# Reading a Three-Helix Binder Against a Bacterial Phosphatase-Domain Protein

The target is a phosphotyrosine protein phosphatase I domain-containing protein from Bacteroidia, possibly shown here as a single domain.

Target sequence: MILCIIYLRQNQLILKPKMKILFLSLRNCCRSQIAEAILKHIEPNLEIYSAGIDPAPEINPVVFEIMKEAGIPVNEKKPSAFTEIAGLEFDYLITVGDSTIEEFKIPPLKYKQKIHLGFHNPFKNQKDIHKIKESCREIRDEIMVELDYFSHHYIQPTKAR

The binder is an 85-residue minibinder built from three helices.

Starting design: NKEDDKIIKKLRKKKEELIKELSEAFKKNDPIEILILTIKIGTKRIAILLLRFRNGEVEEDDIINALERFARLLIFALYRVIDSQ

Backbone model:
Amino acid sequence: MILCIIYLRQNQLILKPKMKILFLSLRNCCRSQIAEAILKHIEPNLEIYSAGIDPAPEINPVVFEIMKEAGIPVNEKKPSAFTEIAGLEFDYLITVGDSTIEEFKIPPLKYKQKIHLGFHNPFKNQKDIHKIKESCREIRDEIMVELDYFSHHYIQPTKAR
Amino acid sequence: NKEDDKIIKKLRKKKEELIKELSEAFKKNDPIEILILTIKIGTKRIAILLLRFRNGEVEEDDIINALERFARLLIFALYRVIDSQ
């Protein structure tokens, strides 16, 4: 009887759907790509996505450089439109933009909870590539702090010892 | 200003070290250390943004947003201390 109960609990844990998290931004070419990559690194067993309202044609090359410096891999796929994942239901929708108020209207997506993370735009009023890279490094580091808090506040308390 | 750029570089390096310590403090579940590190990291981020604002690299709204985020993280850190008893 005890072994049967332990077996059923293990099978319930194996069969339980993974938490789904979406990082949503306007272009999906910089800040949301960084966030997706960082959270995948911290929480490799979750289903983590990013998408754009109006996706750029490519991930900004600076993302690959600064994330390599941190030892965090970034997939070399193109930015994704939100329509590609609109059929999924997310446990968390994390919007990524410049302010505490979203700079864009949230499209029709299914989610249980929404959180906004505001970060400055590293390309706004700046053309010096070295200054842009330093700003992107700052954003990477700020996202690391926020996602450490997110992971340990919302995700890790639900895990078994 | 070139002197400001040197100060910013030093602050960034120290902040990077503190962020690694914060990650370890989370693994140890040490809520007081998490709170202290959150303060140290947040103050250095605000200092960096103030210098960049003086240099015309960021806007006032960027500083306001950073302060609001700092306050939210402090509230989370304080709740972890309270919950730890």
């Amino acid at each position: 009887m005890i072994l049967c109960i332990i077996y059923l609990r293990q099978n319930q844990l194996i069969l339980k759907p993974k938490m789904k998290i979406l990082f949503l931004s306007l272009r999906n070419c910089c800040r949301s790509q960084i966030a997706e990559a960082i959270l995948k690194h911290i929480e490799p067993n979750l289903e983590i996505y990013s998408a754009g309202i109006d996706p750029a044609p490519e991930i900004n090359p600076v993302v690959f450089e600064i994330m390599k410096e941190a030892g965090i891999p970034v997939n070399e796929k193109k930015p994704s439109a939100f329509t590609e994942i609109a059929g999924l239901e997310f446990d968390y929708l994390i919007t990524v933009g410049d302010s505490t108020i979203e700079e864009f209207k949230i499209p029709p997506l299914k989610y249980k909870q929404k959180i906004h993370l505001g970060f400055h735009n590293p390309f706004k009023n700046q053309k010096d590539i070295h200054k842009i890279k330093e700003s992107c490094r700052e954003i990477r580091d700020e996202i690391m702090v926020e996602l450490d808090y997110f992971s340990h506040h919302y995700i890790q308390p639900t895990k078994a010892r | 200003n070139k002197e400001d750029d040197k100060i910013i570089k030093k602050l960034r390096k120290k902040k990077e070290e503190l962020i690694k310590e914060l990650s370890e403090a989370f693994k140890k579940n040490d809520p007081i250390e998490i709170l202290i590190l959150t303060i140290k990291i947040g103050t250095k981020r605000i200092a960096i943004l103030l210098l960049r604002f003086r240099n015309g690299e960021v806007e006032e709204d960027d500083i306001i947003n950073a302060l609001e985020r700092f306050a939210r993280l402090l509230i989370f850190a304080l709740y972890r201390v309270i919950d730890s008893q």

Every structure here is modelled, and every verdict on binding is computed from such a model rather than measured in the lab.

The binder sits mainly on the target's helical stretch from K131 to H152, with further contacts on the strand residues G118 and F119 and nearby loops. This surface is rich in acids (E134, E138, D141, E142, E146, D148), with nonpolar and aromatic spots at V145 and Y149. The binder answers with both kinds of chemistry. On helix 1, R12 forms salt bridges with E134 and E138, while I19, L22 and F26 supply nonpolar contact. On helix 3, R69 and R72 pair with target acids, and L73 and F76 lie against Y149. Between helices 2 and 3, binder acids E57 and E59 meet target lysines K131 and K124.

Each mutant below is compared with the baseline, the best design so far.

## 1. R12->Y/L73->F

R12, on helix 1, packs against E134 and E138 and forms salt bridges with both. L73, on helix 3, touches E146 and Y149. The mutant replaces the first with tyrosine and the second with phenylalanine.

This mutant is predicted to bind worse, so the baseline stays. Y12 gains hydrogen bonds to D141 and the backbone of R137, but keeps only packing on E138. F73 holds its old contacts and adds V145. A likely reason is that tyrosine has no positive charge to offer the two glutamates.

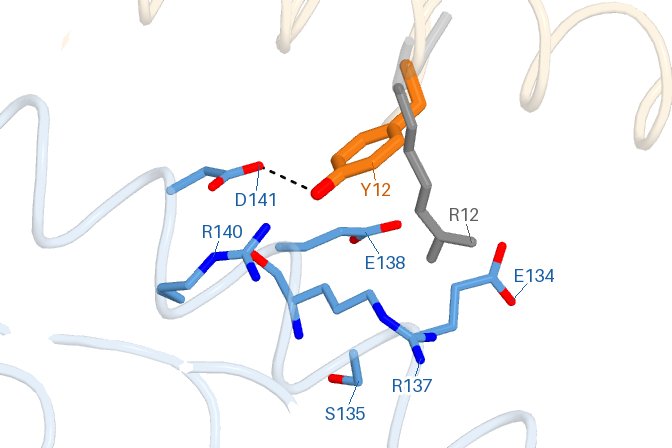
R12->Y near E134, S135, R137, E138, R140 and D141, with the old side chain in gray, the new one in orange and the target's residues in blue. Here and below, any dashes link polar atoms that lie close in one sampled model; the discussion ignores those that don't recur across predictions.

## 2. D62->E/E68->Q/R69->D/A77->T

All four positions are on helix 3. D62 packs on H120, E68 only grazes T100, and A77 skims Y149. R69 does the most: it hydrogen-bonds to the backbone of G118, packs on F119 and E146, and forms salt bridges with E142 and E146.

The four replacements together are predicted to impair binding severely, and none is kept. E62 still packs on H120, Q68 hydrogen-bonds to T100, and T77 changes little. D69 loses all of the arginine's contacts and leaves a negative charge close to E146. That charge reversal is a plausible cause, though the other edits came with it.

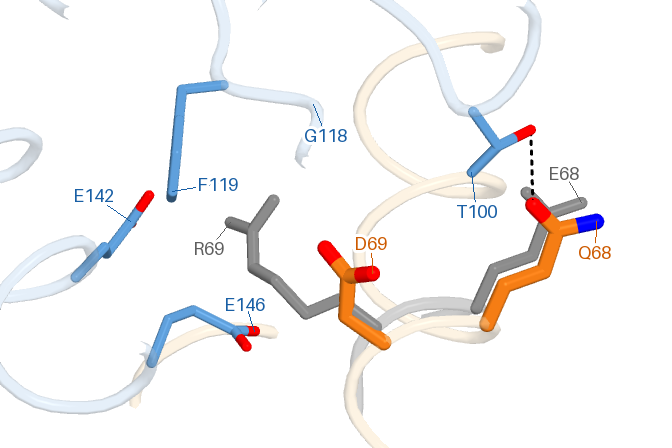
R69->D and E68->Q beside T100, G118, F119, E142 and E146.

## 3. R69->K

Here the same arginine, with its links to G118, F119, E142 and E146, becomes lysine. Nothing else changes.

The single replacement is predicted to improve binding, and K69 enters the baseline. Lysine keeps the hydrogen bond to the backbone of G118 and the salt bridge with E142, and it now packs on T100. It gives up F119 and E146, while neighboring E68 gains a hydrogen bond to T100. The retained positive charge explains why the swap is tolerated; the contacts do not clearly explain why it helps.

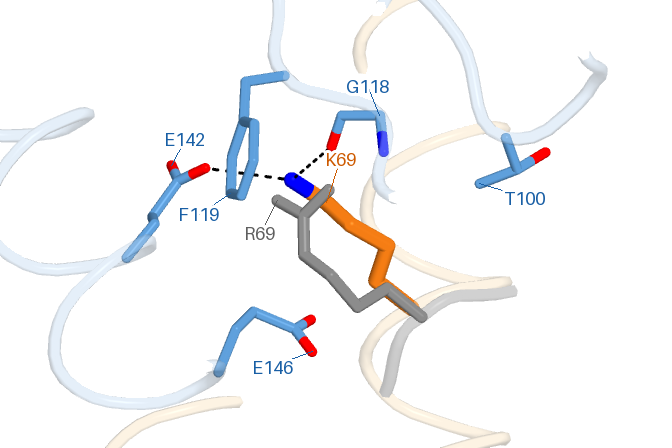
R69->K beside T100, G118, F119, E142 and E146.

## 4. I34->L/F76->V

I34, on helix 2, packs on Y149. F76, on helix 3, reaches both Y149 and H153. Leucine and valine take their places.

The mutant is predicted to bind more weakly, and the baseline is unchanged. L34 now only skims Y149, and V76 keeps Y149 but loses H153. New polar contacts appear elsewhere, including a salt bridge between K15 and the target's D141, without rescuing the prediction. Thinner nonpolar contact around Y149 is the likely cost, shared between two edits that cannot be separated.

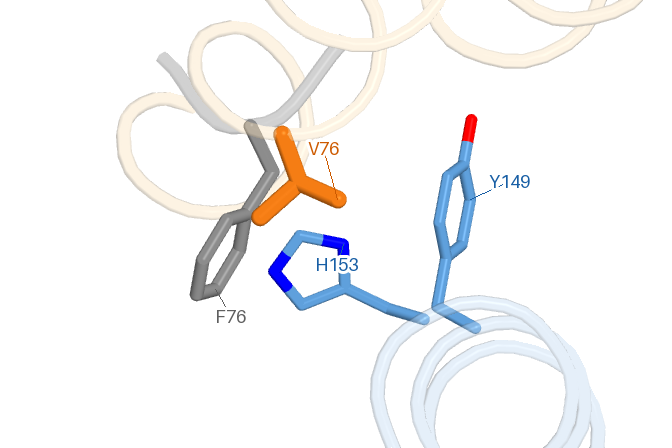
F76->V beside Y149 and H153.

## 5. I19->V/L49->Y

I19, on helix 1, packs on D141, M144 and V145. L49, on helix 2, has no lasting contact with the target. They become valine and tyrosine.

This pair is predicted to bind more tightly, and both replacements join the baseline. V19 keeps all three of its neighbors. Y49 is the visible newcomer, packing on E142 and hydrogen-bonding to it. That new polar contact may account for the gain, although the pair was never split.

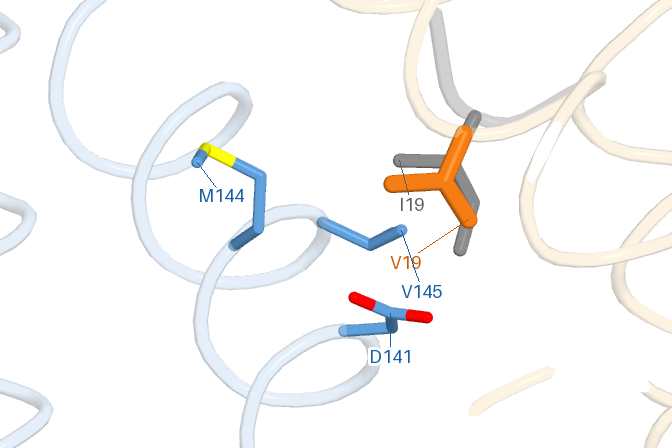
I19->V beside D141, M144 and V145.

## 6. S23->M/E68->L

S23, on helix 1, hydrogen-bonds to D148. E68, on helix 3, has no steady partner in the current baseline. Methionine and leucine replace them.

Binding is predicted to be worse, and neither edit is carried forward. M23 packs on M144 but no longer bonds to D148, and L68 merely brushes T100. Nearby, R45 loses its salt bridge with E142. One plausible reason is that methionine's nonpolar side chain cannot replace serine's hydrogen bond to an acid.

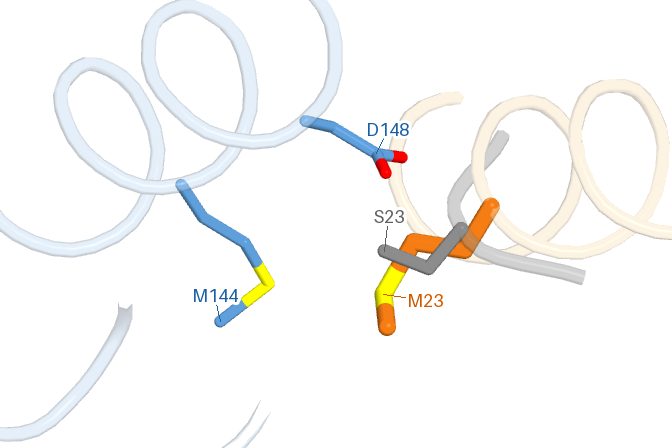
S23->M beside M144 and D148.

## 7. E16->L/V58->H/A77->F/R80->Q

E16, on helix 1, forms a salt bridge with R140 but also lies near the like-charged D141. V58, in the loop before helix 3, packs on H120. On helix 3, A77 skims Y149, and R80 packs on H152 and hydrogen-bonds to it.

The mutant is predicted to bind far more weakly, so the baseline holds. L16 has only slight contact with R140, D141 and M144. H58 keeps H120 and adds a hydrogen bond to E138, F77 packs on Y149, and Q80 touches nothing steadily. The whole binder also shifts on the target, and R72 loses its salt bridge with E146. With so much moving at once, no one replacement can be blamed.

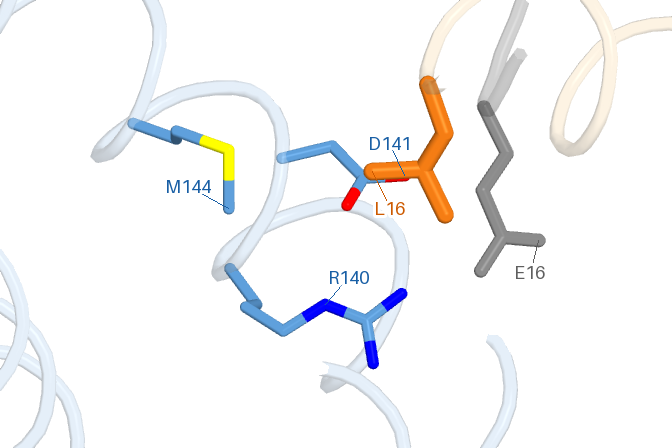
E16->L beside R140, D141 and M144.

## 8. R45->V/K69->R/A77->G/R80->I

R45, on helix 2, packs on E142 and forms a salt bridge with it. K69 pairs with E142 and the backbone of G118, A77 skims Y149, and R80 holds H152. This mutant returns position 69 to arginine while changing the other three.

It is predicted to improve binding, and all four replacements enter the baseline. V45 barely meets E142, and G77 still skims Y149. R69 regains F119 and E146, while I80 packs on both Y149 and H152. K15, I41 and E57 also pick up packing. This broader contact may outweigh the lost R45 salt bridge, but the gain belongs to the set.

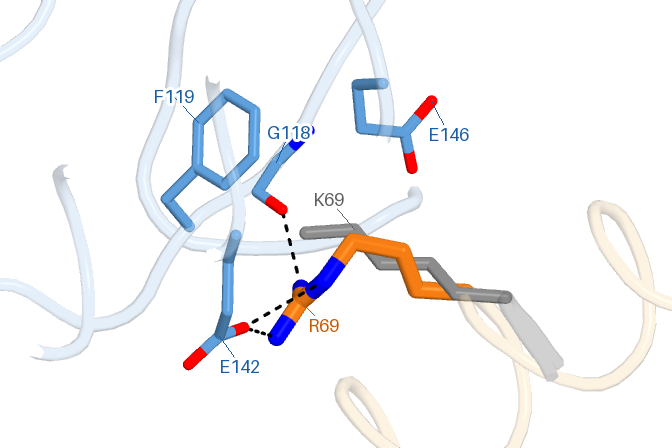
K69->R beside G118, F119, E142 and E146.

## 9. R12->H/F26->L

R12 now packs on E134 and forms a salt bridge with E138. F26, also on helix 1, packs on D148, Y149 and H152. Histidine and leucine replace them.

The result is predicted to bind much worse, and the baseline stays put. H12 packs on R137 and E138 without a salt bridge. L26 retains D148 and H152 but loses Y149. The loss of a firm positive charge and of an aromatic ring could both contribute; the mutant cannot say which matters more.

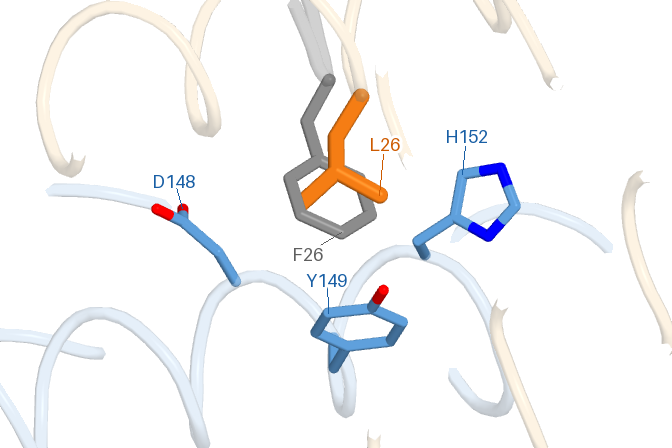
F26->L beside D148, Y149 and H152.

## 10. V45->A

V45 has only marginal contact with E142. Alanine trims it further.

Predicted binding is essentially unchanged, and V45 remains in the baseline. A45 still just brushes E142, while K15 moves its salt bridge from D141 to E142. A side chain with so little contact probably has little to lose.

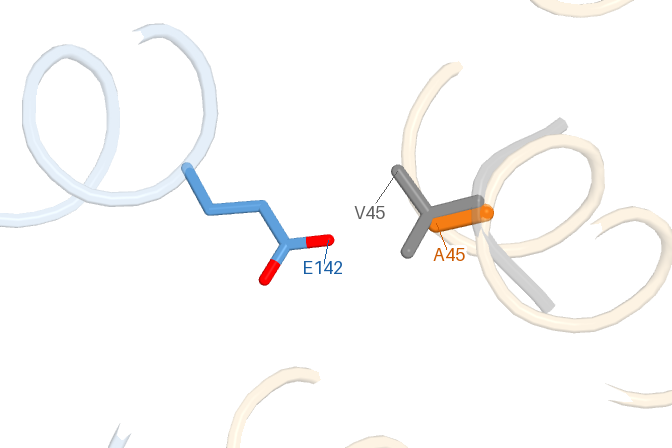
V45->A beside E142.

## 11. L22->F/F26->E/R52->H/G77->F

L22 packs on V145, and F26 covers D148, Y149 and H152. R52, on helix 2, hydrogen-bonds to S135 and forms a salt bridge with E138. G77 skims Y149.

The combination is predicted to impair binding drastically, and the baseline survives intact. The model no longer places the binder reliably, so there are no new contacts to interpret. Putting an acid at position 26, close to D148, is a plausible problem, but three other edits accompany it.

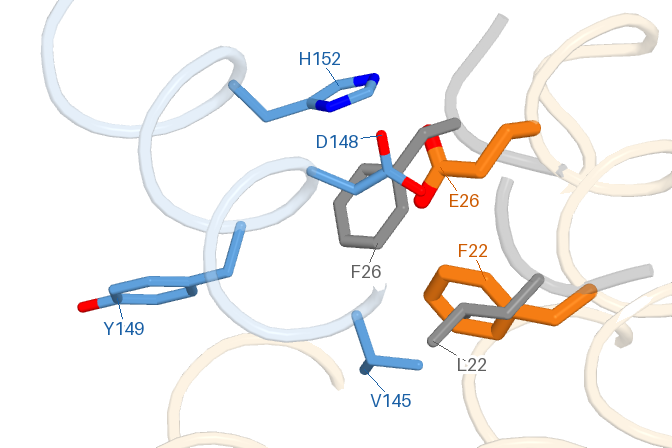
F26->E and L22->F beside V145, D148, Y149 and H152.

## 12. I41->T

I41, on helix 2, packs on V145. Threonine is smaller and more polar.

The mutant is predicted to bind about as well as the baseline, which is kept. T41 only grazes V145, while neighboring V45 now packs on E142. That nearby contact may offset the small loss.

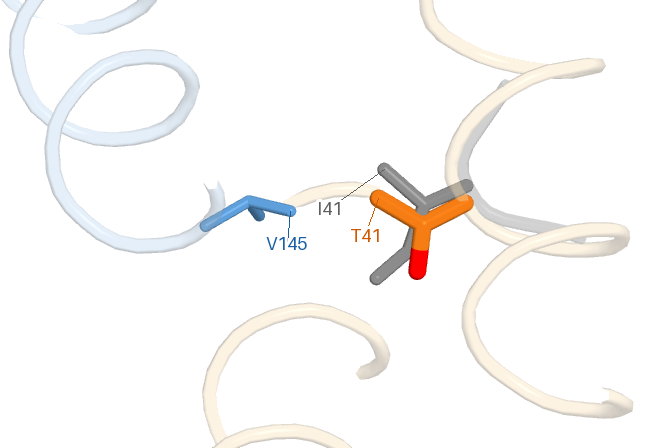
I41->T beside V145.

## 13. I80->L

I80, near the end of helix 3, packs on Y149 and H152. Leucine is the replacement.

No real change in binding is predicted, and isoleucine stays. L80 keeps H152 but gives up Y149. Both residues are nonpolar and similar in size, which probably explains the tolerance.

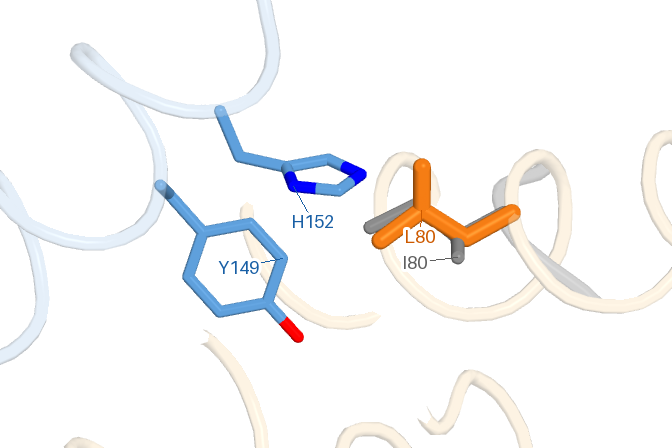
I80->L beside Y149 and H152.

## 14. E16->T/F76->Y

E16 pairs with R140 while lying close to D141. F76 packs on Y149. They become threonine and tyrosine.

Predicted binding again stays level, and neither edit is adopted. T16 hydrogen-bonds to D141 and packs on it, while Y76 remains against Y149. Threonine removes a negative charge near D141, which may compensate for the missing salt bridge with R140.

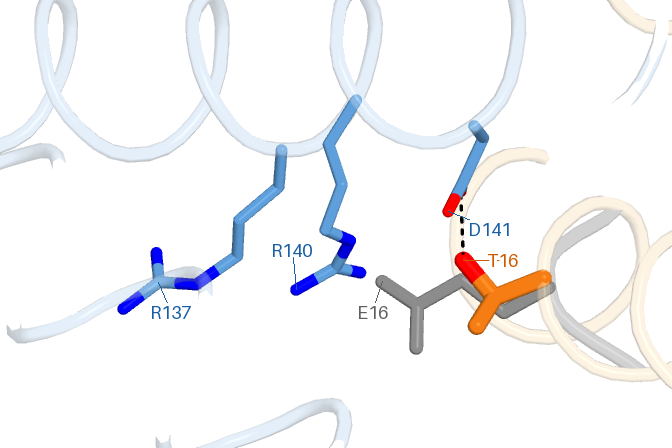
E16->T near R137, R140 and D141.

## 15. E16->Y/L22->Y/E59->N/E68->T

E16 holds R140, and L22 packs on V145. E59, in the loop, forms a salt bridge with K124, and E68 hydrogen-bonds to T100.

This mutant is predicted to bind more weakly, leaving the baseline as it was. Y16 barely reaches R140 and D141, Y22 packs on V145 and D148, N59 just brushes K124, and T68 packs on T100. Away from the edits, I34 and T38 lose their contacts with Y149. The uncharged N59 cannot keep the salt bridge with K124, one possible cost among several.

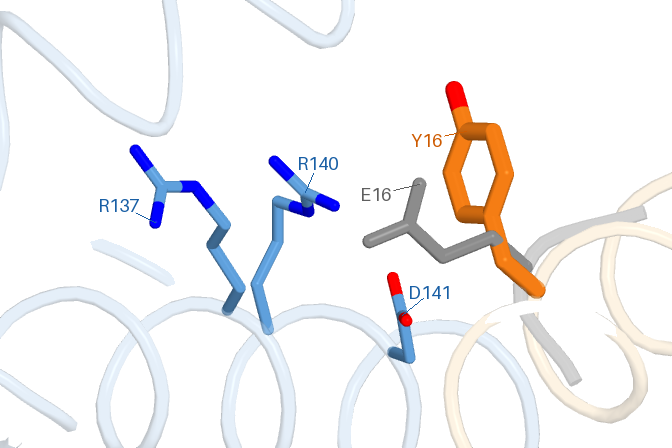
E16->Y near R137, R140 and D141.

## 16. R12->Q/S23->D/D62->H/G77->A

R12 packs on E134 and pairs with E138, and S23 hydrogen-bonds to D148. D62 packs on H120 and hydrogen-bonds to it, while G77 skims Y149.

The four together are predicted to bind far worse, and none is retained. Q12 packs on R137 and E138 and hydrogen-bonds to D141. H62 keeps H120 and adds D98, and A77 packs on Y149. D23, however, sits near D148 with the same charge, a likely source of repulsion, though not an isolated one.

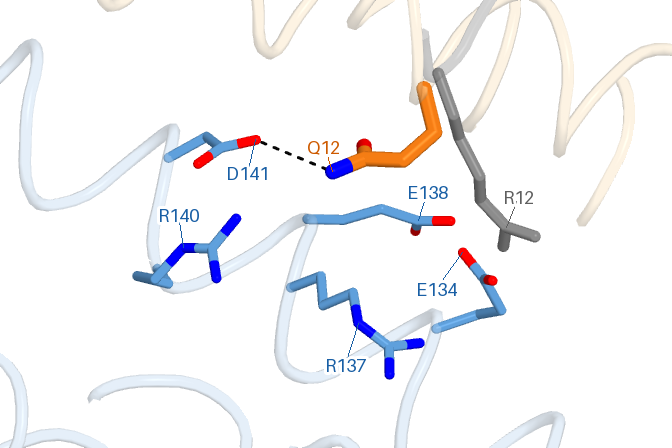
R12->Q near E134, R137, E138, R140 and D141.

## The final design

The best design overall is the mutant from trial 8. It differs from the start by I19->V, L49->Y, R45->V, A77->G and R80->I, with position 69 back at arginine. It is predicted to bind much more tightly than the starting design.

Final design: NKEDDKIIKKLRKKKEELVKELSEAFKKNDPIEILILTIKIGTKVIAIYLLRFRNGEVEEDDIINALERFARLLIFGLYIVIDSQ

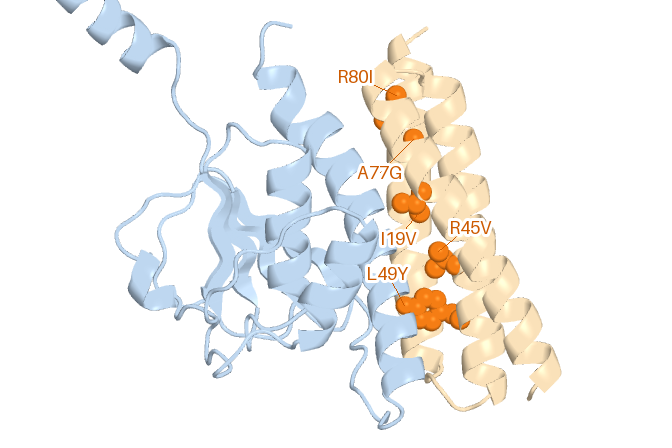
The whole final complex, with the target in pale blue, the binder in pale orange and the side chains that differ from the start as orange spheres.

## What this target wants from a binder

The predictions favor positive charge facing the target's acids. Position 69 accepts lysine or arginine, whereas aspartate appears in a much weaker mutant. Arginine at 12 also looks valuable: tyrosine, histidine and glutamine all appear in weaker mutants, though always with other edits.

Around V145, Y149 and H152, they favor nonpolar and aromatic side chains. Phenylalanine suits position 26, phenylalanine or tyrosine position 76, and isoleucine or leucine position 80. Leucine remains the safe choice at 22. At 23, a small polar serine fits beside D148, while methionine and aspartate both accompany losses.

Tyrosine at 49 is promising for its contact with E142, and glutamate at 59 for its pairing with K124, but neither was tested alone. Positions 41 and 45 are forgiving. Position 16 tolerates threonine, at least alongside tyrosine at 76.

Above all, avoid placing new acids beside D148 or E146, and be wary of stripping away the contacts around Y149.